A minibinder against a sesame leucine-rich repeat protein

The target was the R13L1/DRL21-like LRR repeat region domain-containing protein from Sesamum, possibly a single domain of it: MRNKARIRSLKIWFFNEIGTSKKTELIRNEALEALQPHPNLRSLTILNYQGTKFPGWFSSSLNHLSVLEIQECNFIQTLPCLGKLPELEELSVWNTRKLKFLGREFLGIGGDRDSSTPATGVVIKFPKLKKLSFRCCSSWKEWEDITAEEEANPAFSIMPCLREFKIDFCGLTALPHRLLRKASSLEHLTVWDSFHLSERYEEKEGAGGLRSILSHVPHIEMSYSEARVVPRSYETPLPVFYG

The starting design was a 72-residue minibinder: MRLALRVRGPDADALSDEARAYIREQAERLLVAFEKTGQAIYAQLVLSDDDDPEDPVVDIVIGDDPPPPDDD

Here is the predicted structure of the unmutated complex.
Amino acid sequence: MRNKARIRSLKIWFFNEIGTSKKTELIRNEALEALQPHPNLRSLTILNYQGTKFPGWFSSSLNHLSVLEIQECNFIQTLPCLGKLPELEELSVWNTRKLKFLGREFLGIGGDRDSSTPATGVVIKFPKLKKLSFRCCSSWKEWEDITAEEEANPAFSIMPCLREFKIDFCGLTALPHRLLRKASSLEHLTVWDSFHLSERYEEKEGAGGLRSILSHVPHIEMSYSEARVVPRSYETPLPVFYG
Amino acid sequence: MRLALRVRGPDADALSDEARAYIREQAERLLVAFEKTGQAIYAQLVLSDDDDPEDPVVDIVIGDDPPPPDDD
Repeated sequence: MRNKARIRSLKIWFFNEIGTSKKTELIRNEALEALQPHPNLRSLTILNYQGTKFPGWFSSSLNHLSVLEIQECNFIQTLPCLGKLPELEELSVWNTRKLKFLGREFLGIGGDRDSSTPATGVVIKFPKLKKLSFRCCSSWKEWEDITAEEEANPAFSIMPCLREFKIDFCGLTALPHRLLRKASSLEHLTVWDSFHLSERYEEKEGAGGLRSILSHVPHIEMSYSEARVVPRSYETPLPVFYG
Repeated sequence: MRLALRVRGPDADALSDEARAYIREQAERLLVAFEKTGQAIYAQLVLSDDDDPEDPVVDIVIGDDPPPPDDD
């Protein structure tokens, strides 16, 4: 049955029923776990998922996925391991308001037996990622950087194809400098309306300035506007049923 | 409570039996999830041919909305 792969894109939008019961976190996680995504899926969009964890198939069964969009998943505090997805080209995380932390598990680093799979000693995380975007992740404070040893290791590669990185209206307090230096193809870094990043980087000259820290990036744009209103997520009209 | 399936696009009537069975199975799995969680679901699946820029789209809608006046 699955040998005739024809499903390329899945967009799934969850809604809260008015006046509905408050389900436990375990039950809410089942909303997405029940789905069996087609193995040839290229694009996945998840909107308003109410679970606290993404299903295990998110990080292990999407071998052809090139585009992942995560929007308004307001009970998620961290992202799963996405760094091992072999074909992922675009990752967008929008309005995921309880996201607090990104760390080594997001990259797929950290002493897992799976990290030793390449016998040649070459490790590549996010091998085809070209665009990375975070928008309106207001509670997101920390992105744990890689170590100096990992940065210096020529057999360790992170985001080698990354061309565009955007942070827009997020709470992040510092960029992961070592990780971004490993992203040797990075062409555009955009930081908009992110108070703590603007306070840390925008007013500095010399060695503390962002151009000095990320000198390999030709286009760096940083701006902050106090008057910006964050737009609401897209609403998709429900189709009319015809029997 | 409703489950509705609709196929859209210029090749909508060309879905294989295998694609129809997969779509139905996913719809049934999502219906069980809705009954457990209370979350209405709109899922949109795009089916692709190698050379068609206007691929068929399948809508799966699950919720407590009333059914259309004409039943199936």

All structures and outcomes here came from computational prediction, and real binding may differ.

At the site, the binder's second strand paired with a target strand, with backbone hydrogen bonds running from binder A40 to S48 against target F15 back to R6. Alongside, the binder's first helix laid Y22, Q26, R29, L30, A33 and T37 across the target surface from I27 to H38, and its K36 formed a salt bridge with target E30. Binder A4, V61 and P68 met the target's C-terminal loop. Every substitution below was in the binder and was judged against the incumbent, the best design up to that point.

Round 1 combined R29N and A40I. R29 had rested on target A34 and Q36, hydrogen bonding to Q36, while A40 lay against target F15 and E17. Predicted binding was weaker. The pose shifted, the asparagine reached only target A34, and the isoleucine kept F15 but left E17. Losing the arginine's reach to Q36 may have mattered, as may the added bulk at position 40.

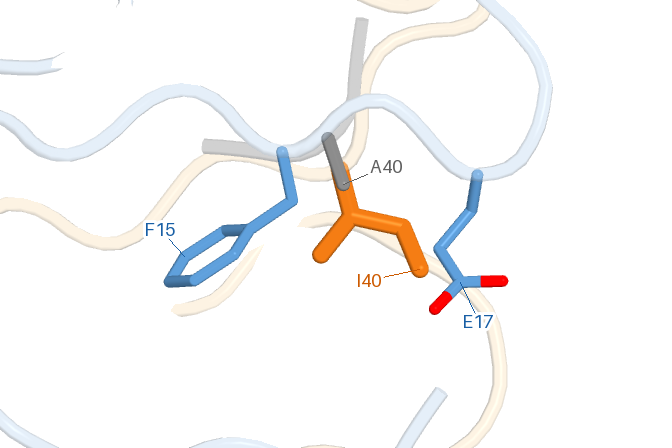
A40I beside target F15 and E17, with the old side chain in gray, the new one in orange and target residues in blue. Here and below, any dashes link polar atoms that lie close in one sampled model; the description keeps to bonds found in a majority of the models.

Round 2 brought E18K in the helix and G38A in the loop after it. E18 had grazed target M1 and K4, and G38 had brushed target E17, T20 and K23. The variant came out far behind in the prediction and could not be placed reliably. A lysine near target K4 might have been repelled, or the turn into the strand might have needed glycine's backbone freedom.

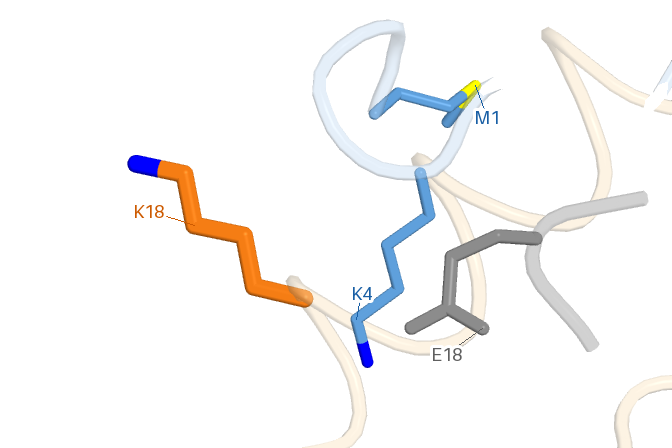
E18K near target M1 and K4, with the variant laid onto the earlier design's pose.

In round 3, R29T and A40V replaced the arginine on target A34 and Q36 and the alanine on target F15 and E17. The prediction put this pair behind the incumbent. Valine preserved the alanine's contacts, whereas threonine touched target A34 and L35 and gave up Q36. That pointed toward the shortened side chain at 29, without proving it.

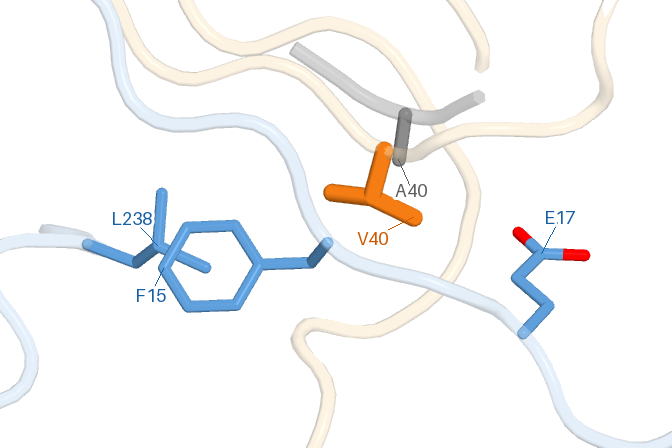
A40V with target F15, E17 and L238.

Round 4 tested E18D and Q44G. E18 had sat at the fringe near target M1 and K4, and Q44 had paired through its backbone with target K11. The result was weaker predicted binding. Glycine kept that hydrogen bond, the aspartate only skimmed target N3, and binder S48 lost its packing against target R8. Glycine is a poor strand former and may have loosened the pairing edge.

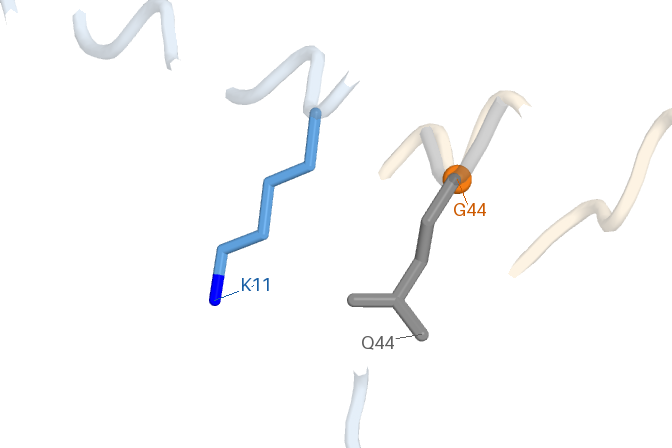
Q44G opposite target K11.

R6E and Y42V followed in round 5. Binder R6, in the first strand, had lightly touched target V240 and Y242, while Y42 covered target W13, F15 and T236. This design came out behind in the prediction. The glutamate met target F241. The valine touched target F15 and P239 and kept the backbone bond to W13, but no longer packed against that residue. A small side chain was plausibly a poor replacement for a ring on this aromatic patch.

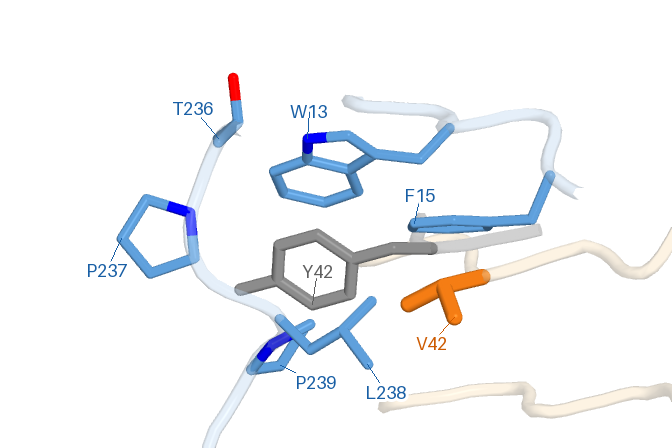
Y42V among target W13, F15 and T236 through P239.

Round 6 paired A43L with D64M. A43 had scarcely reached target L10, K11 and I12, and D64, in a loop, had sat near the like charge of target E17. Predicted binding weakened. Leucine did settle against target L10 and I12, and methionine made no lasting contact, but the pose shifted and the helix lost its contact with target A31 and its salt bridge to E30. Extra bulk at 43 may have displaced the binder, outweighing any relief of repulsion.

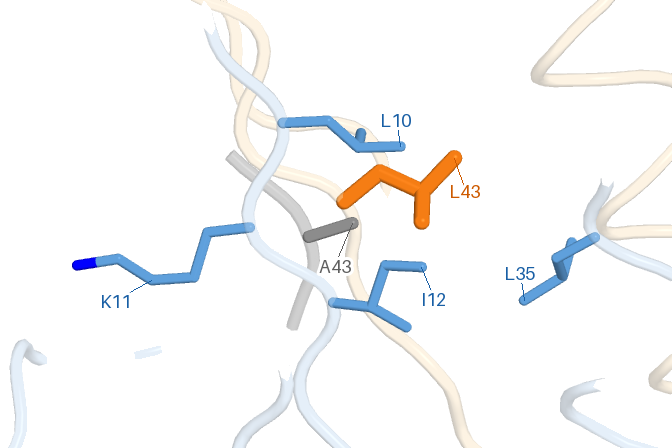
A43L with target L10, K11, I12 and L35.

Round 7 introduced A4V and Y42D. A4, in the first strand, had leaned on target F241, and Y42 on target W13, F15 and T236. Predicted binding was much weaker. The binder adopted a different pose in which neither new residue held a steady contact. Putting a charge on the aromatic patch probably made the original arrangement costly, though the valine could have contributed.

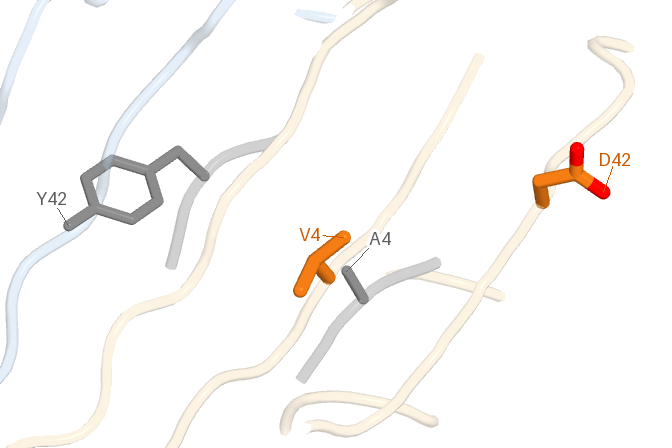
Y42D and A4V, with the old binder laid onto the new pose.

Both substitutions in round 8, A21L and A33K, lay in the helix. A21 had made no consistent target contact, whereas A33 sat against target A31. The prediction left this variant far behind, with no trustworthy pose to inspect. Alanine against alanine suggested a close approach with little room for lysine, but an effect of the leucine on the binder's fold was also possible.

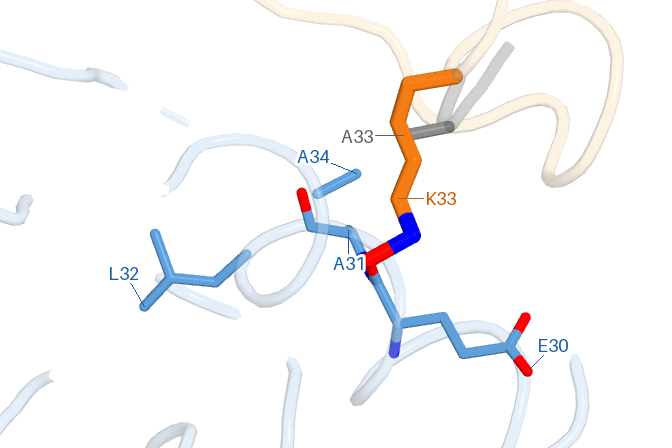
A33K beside target E30, A31, L32 and A34.

Round 9 changed the pairing strand with A40L and A43E. The first alanine had touched target F15 and E17, and the second had grazed target L10 through I12. The pair came out behind in the prediction. Leucine retained target F15 and glutamate pressed against L10 and I12, while the pose moved and binder Y22 and Q26 lost their hydrogen bonds to the target Q36 backbone. As in round 6, a larger residue at 43 accompanied a disturbed helix interface, here perhaps with the added cost of a charge among hydrophobic residues.

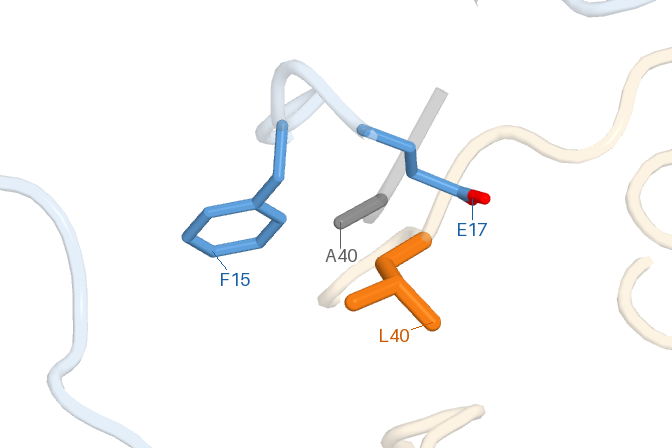
A40L next to target F15 and E17.

Round 10 made R2D and P68L, near the binder's two ends. R2 had no regular partner, and P68 had rested on target Y242. Predicted binding was essentially unchanged, and the starting design remained the incumbent. The aspartate stayed clear of the target and the leucine took over the proline's contact, suggesting that these peripheral positions were tolerant.

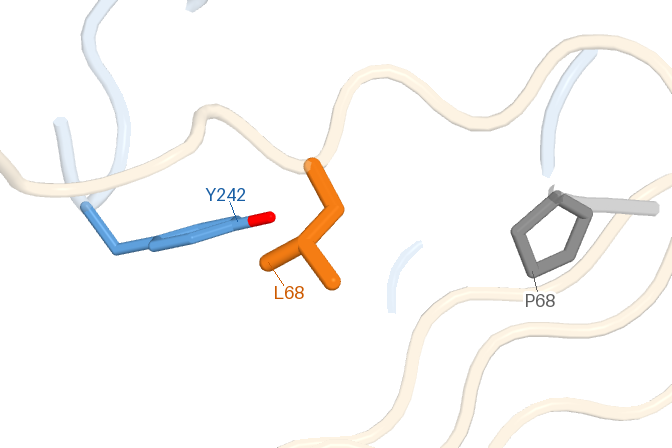
P68L with target Y242, the old binder laid onto the new pose.

Round 11 put A40V and Y42D together, replacing the alanine on target F15 and E17 and the tyrosine on target W13, F15 and T236. It gave weaker predicted binding. The pose was different, and neither residue stayed in touch with the target. Since A40V had kept its contacts in round 3 and both Y42D variants had changed pose, the aspartate was the likelier cause.

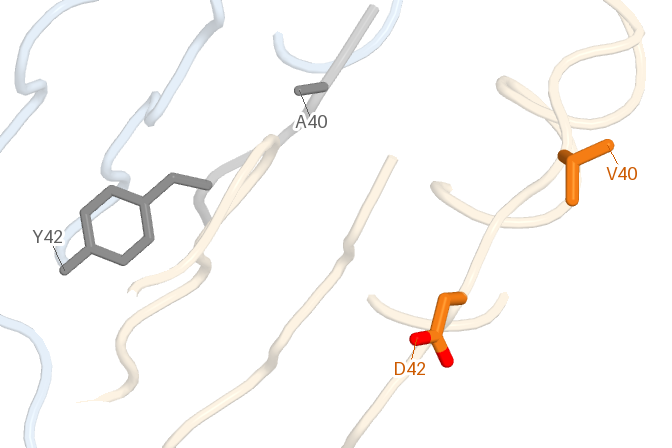
Y42D and A40V, with the old binder superimposed on the new pose.

In round 12 the substitutions were A4S and G63A. A4 had lain against target F241, and G63, in a loop, had brushed target E17. This variant came out ahead in the prediction and became the incumbent, carrying both substitutions forward. The serine only grazed target Y242 and the alanine still only brushed E17, so their own contacts did not explain the gain. Elsewhere, binder T37 reached target E30, and binder D49 formed a salt bridge with target R8 as S48 stopped packing there. The benefit may have been indirect.

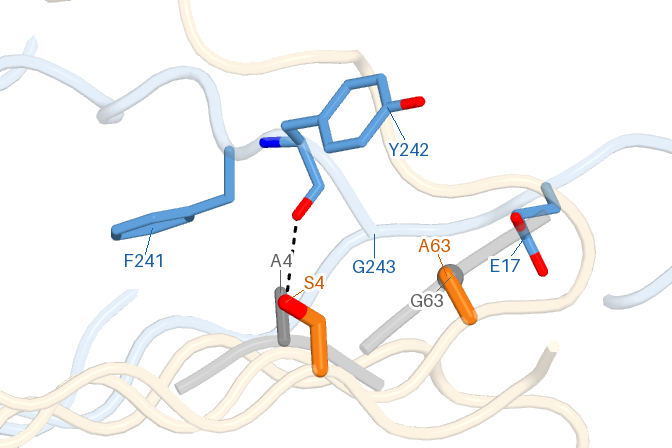
A4S and G63A with target E17, F241, Y242 and G243.

Round 13 added G38A and L47Y. G38 had been just within reach of target T20 and K23, and L47, at the end of the pairing strand, had touched target I7. Predicted binding was far weaker than the new incumbent's. The tyrosine spread over target K4, A5, R6 and I7 and the alanine's contacts stayed marginal, but binder Q26 lost its packing on target L35 and Q36. A second large loss involving G38A cast suspicion on the altered turn, although the tyrosine could not be cleared.

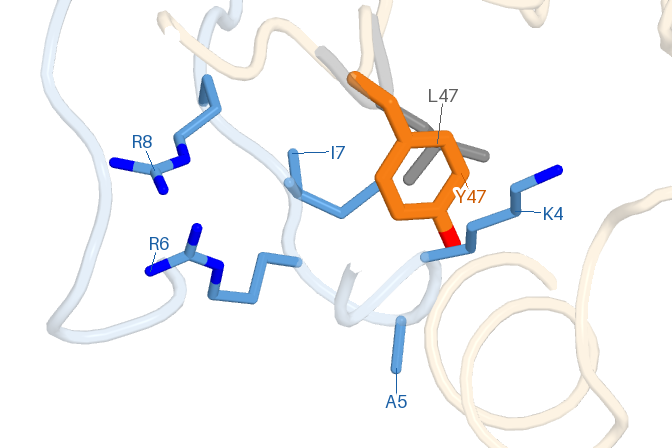
L47Y along target K4, A5, R6, I7 and R8.

Round 14 tried I41P and D59V. In the incumbent, I41 had contacted target F14, and D59, in the third strand, had contacted target F241. The design fell far behind in the prediction, and no dependable pose emerged. Proline lacks an amide hydrogen and constrains the backbone, so it probably distorted the strand between the residues bonded to target F15 and W13. The valine's share was unknown.

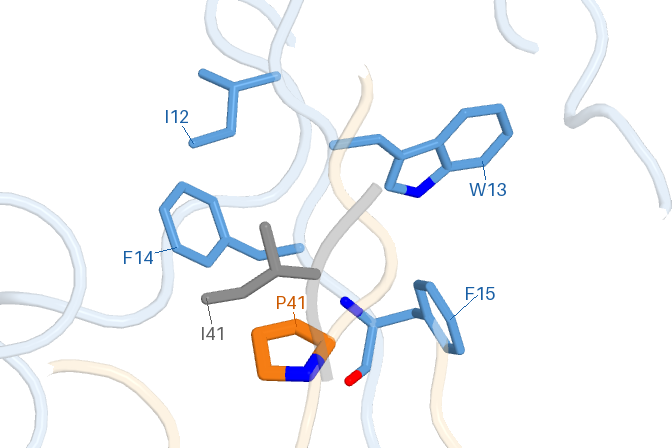
I41P near target I12, W13, F14 and F15, with the variant laid onto the earlier design's pose.

Round 15 combined Q26F and L47H. Q26 had lain on target L35 and Q36, hydrogen bonding to the Q36 backbone, and L47 had rested on target I7. Predicted binding was stronger, and both substitutions were kept. Phenylalanine packed against target L10 and L35, and histidine against target R6 and I7. Binder R29 gained a hydrogen bond to the target Q36 backbone as Y22 lost one, and binder A40 reached target L238. A ring spanning the two leucines may have been worth more than the glutamine's hydrogen bond, but its effect could not be separated from the histidine's.

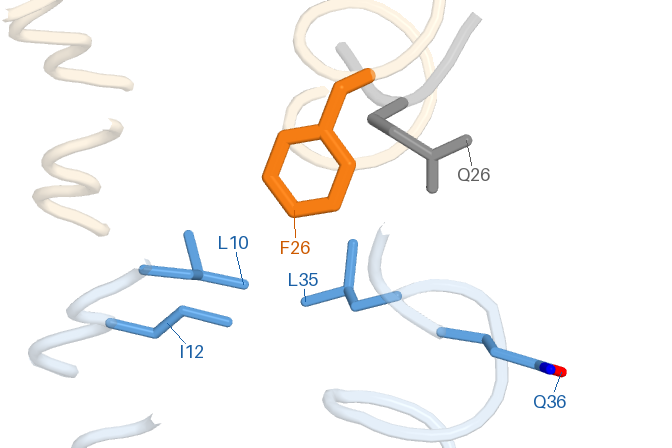
Q26F with target L10, I12, L35 and Q36.

The best design overall carried A4S, Q26F, L47H and G63A, and came out far ahead of the start in the prediction, with a confidently modelled interface: MRLSLRVRGPDADALSDEARAYIREFAERLLVAFEKTGQAIYAQLVHSDDDDPEDPVVDIVIADDPPPPDDD

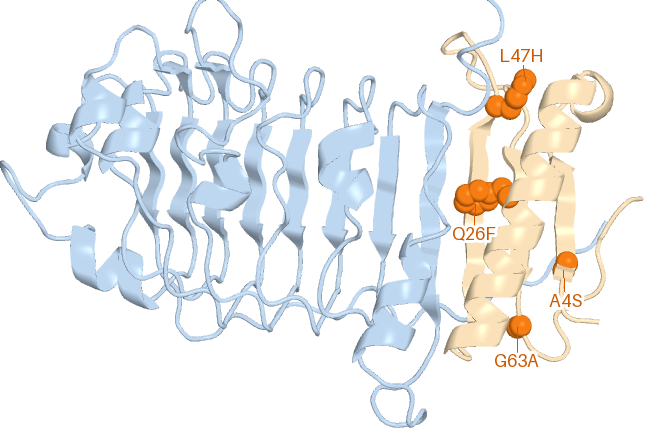
The final complex, with the target in pale blue, the binder in pale orange and side chains that differ from the start as orange spheres.

Against this target, the predictions favored an intact binder strand pairing from position 40 to 48 with target F15 through R6. Its preferred side chains were tyrosine at 42 over target W13 and F15, aliphatic residues at 41 and 45, and alanine at 40 and 43. On the helix, they favored tyrosine at 22 against target I7 and H38, a long arginine at 29 reaching target Q36, leucine at 30 on target L35 and a small residue at 33, with K36 left beside target E30 and glycine in the turn at 38. Phenylalanine at 26 with histidine at 47 helped as a pair, as did serine at 4 with alanine at 63.

Because substitutions always came in pairs, each single-position preference remained an inference, and positions 22, 30, 36 and 45 were never varied. With that caution, the predictions argued against proline or glycine within the pairing strand, a small or acidic residue at 42, a shorter side chain at 29, and added bulk at 33, 38, 40 or 43, even where the larger residue made new contacts.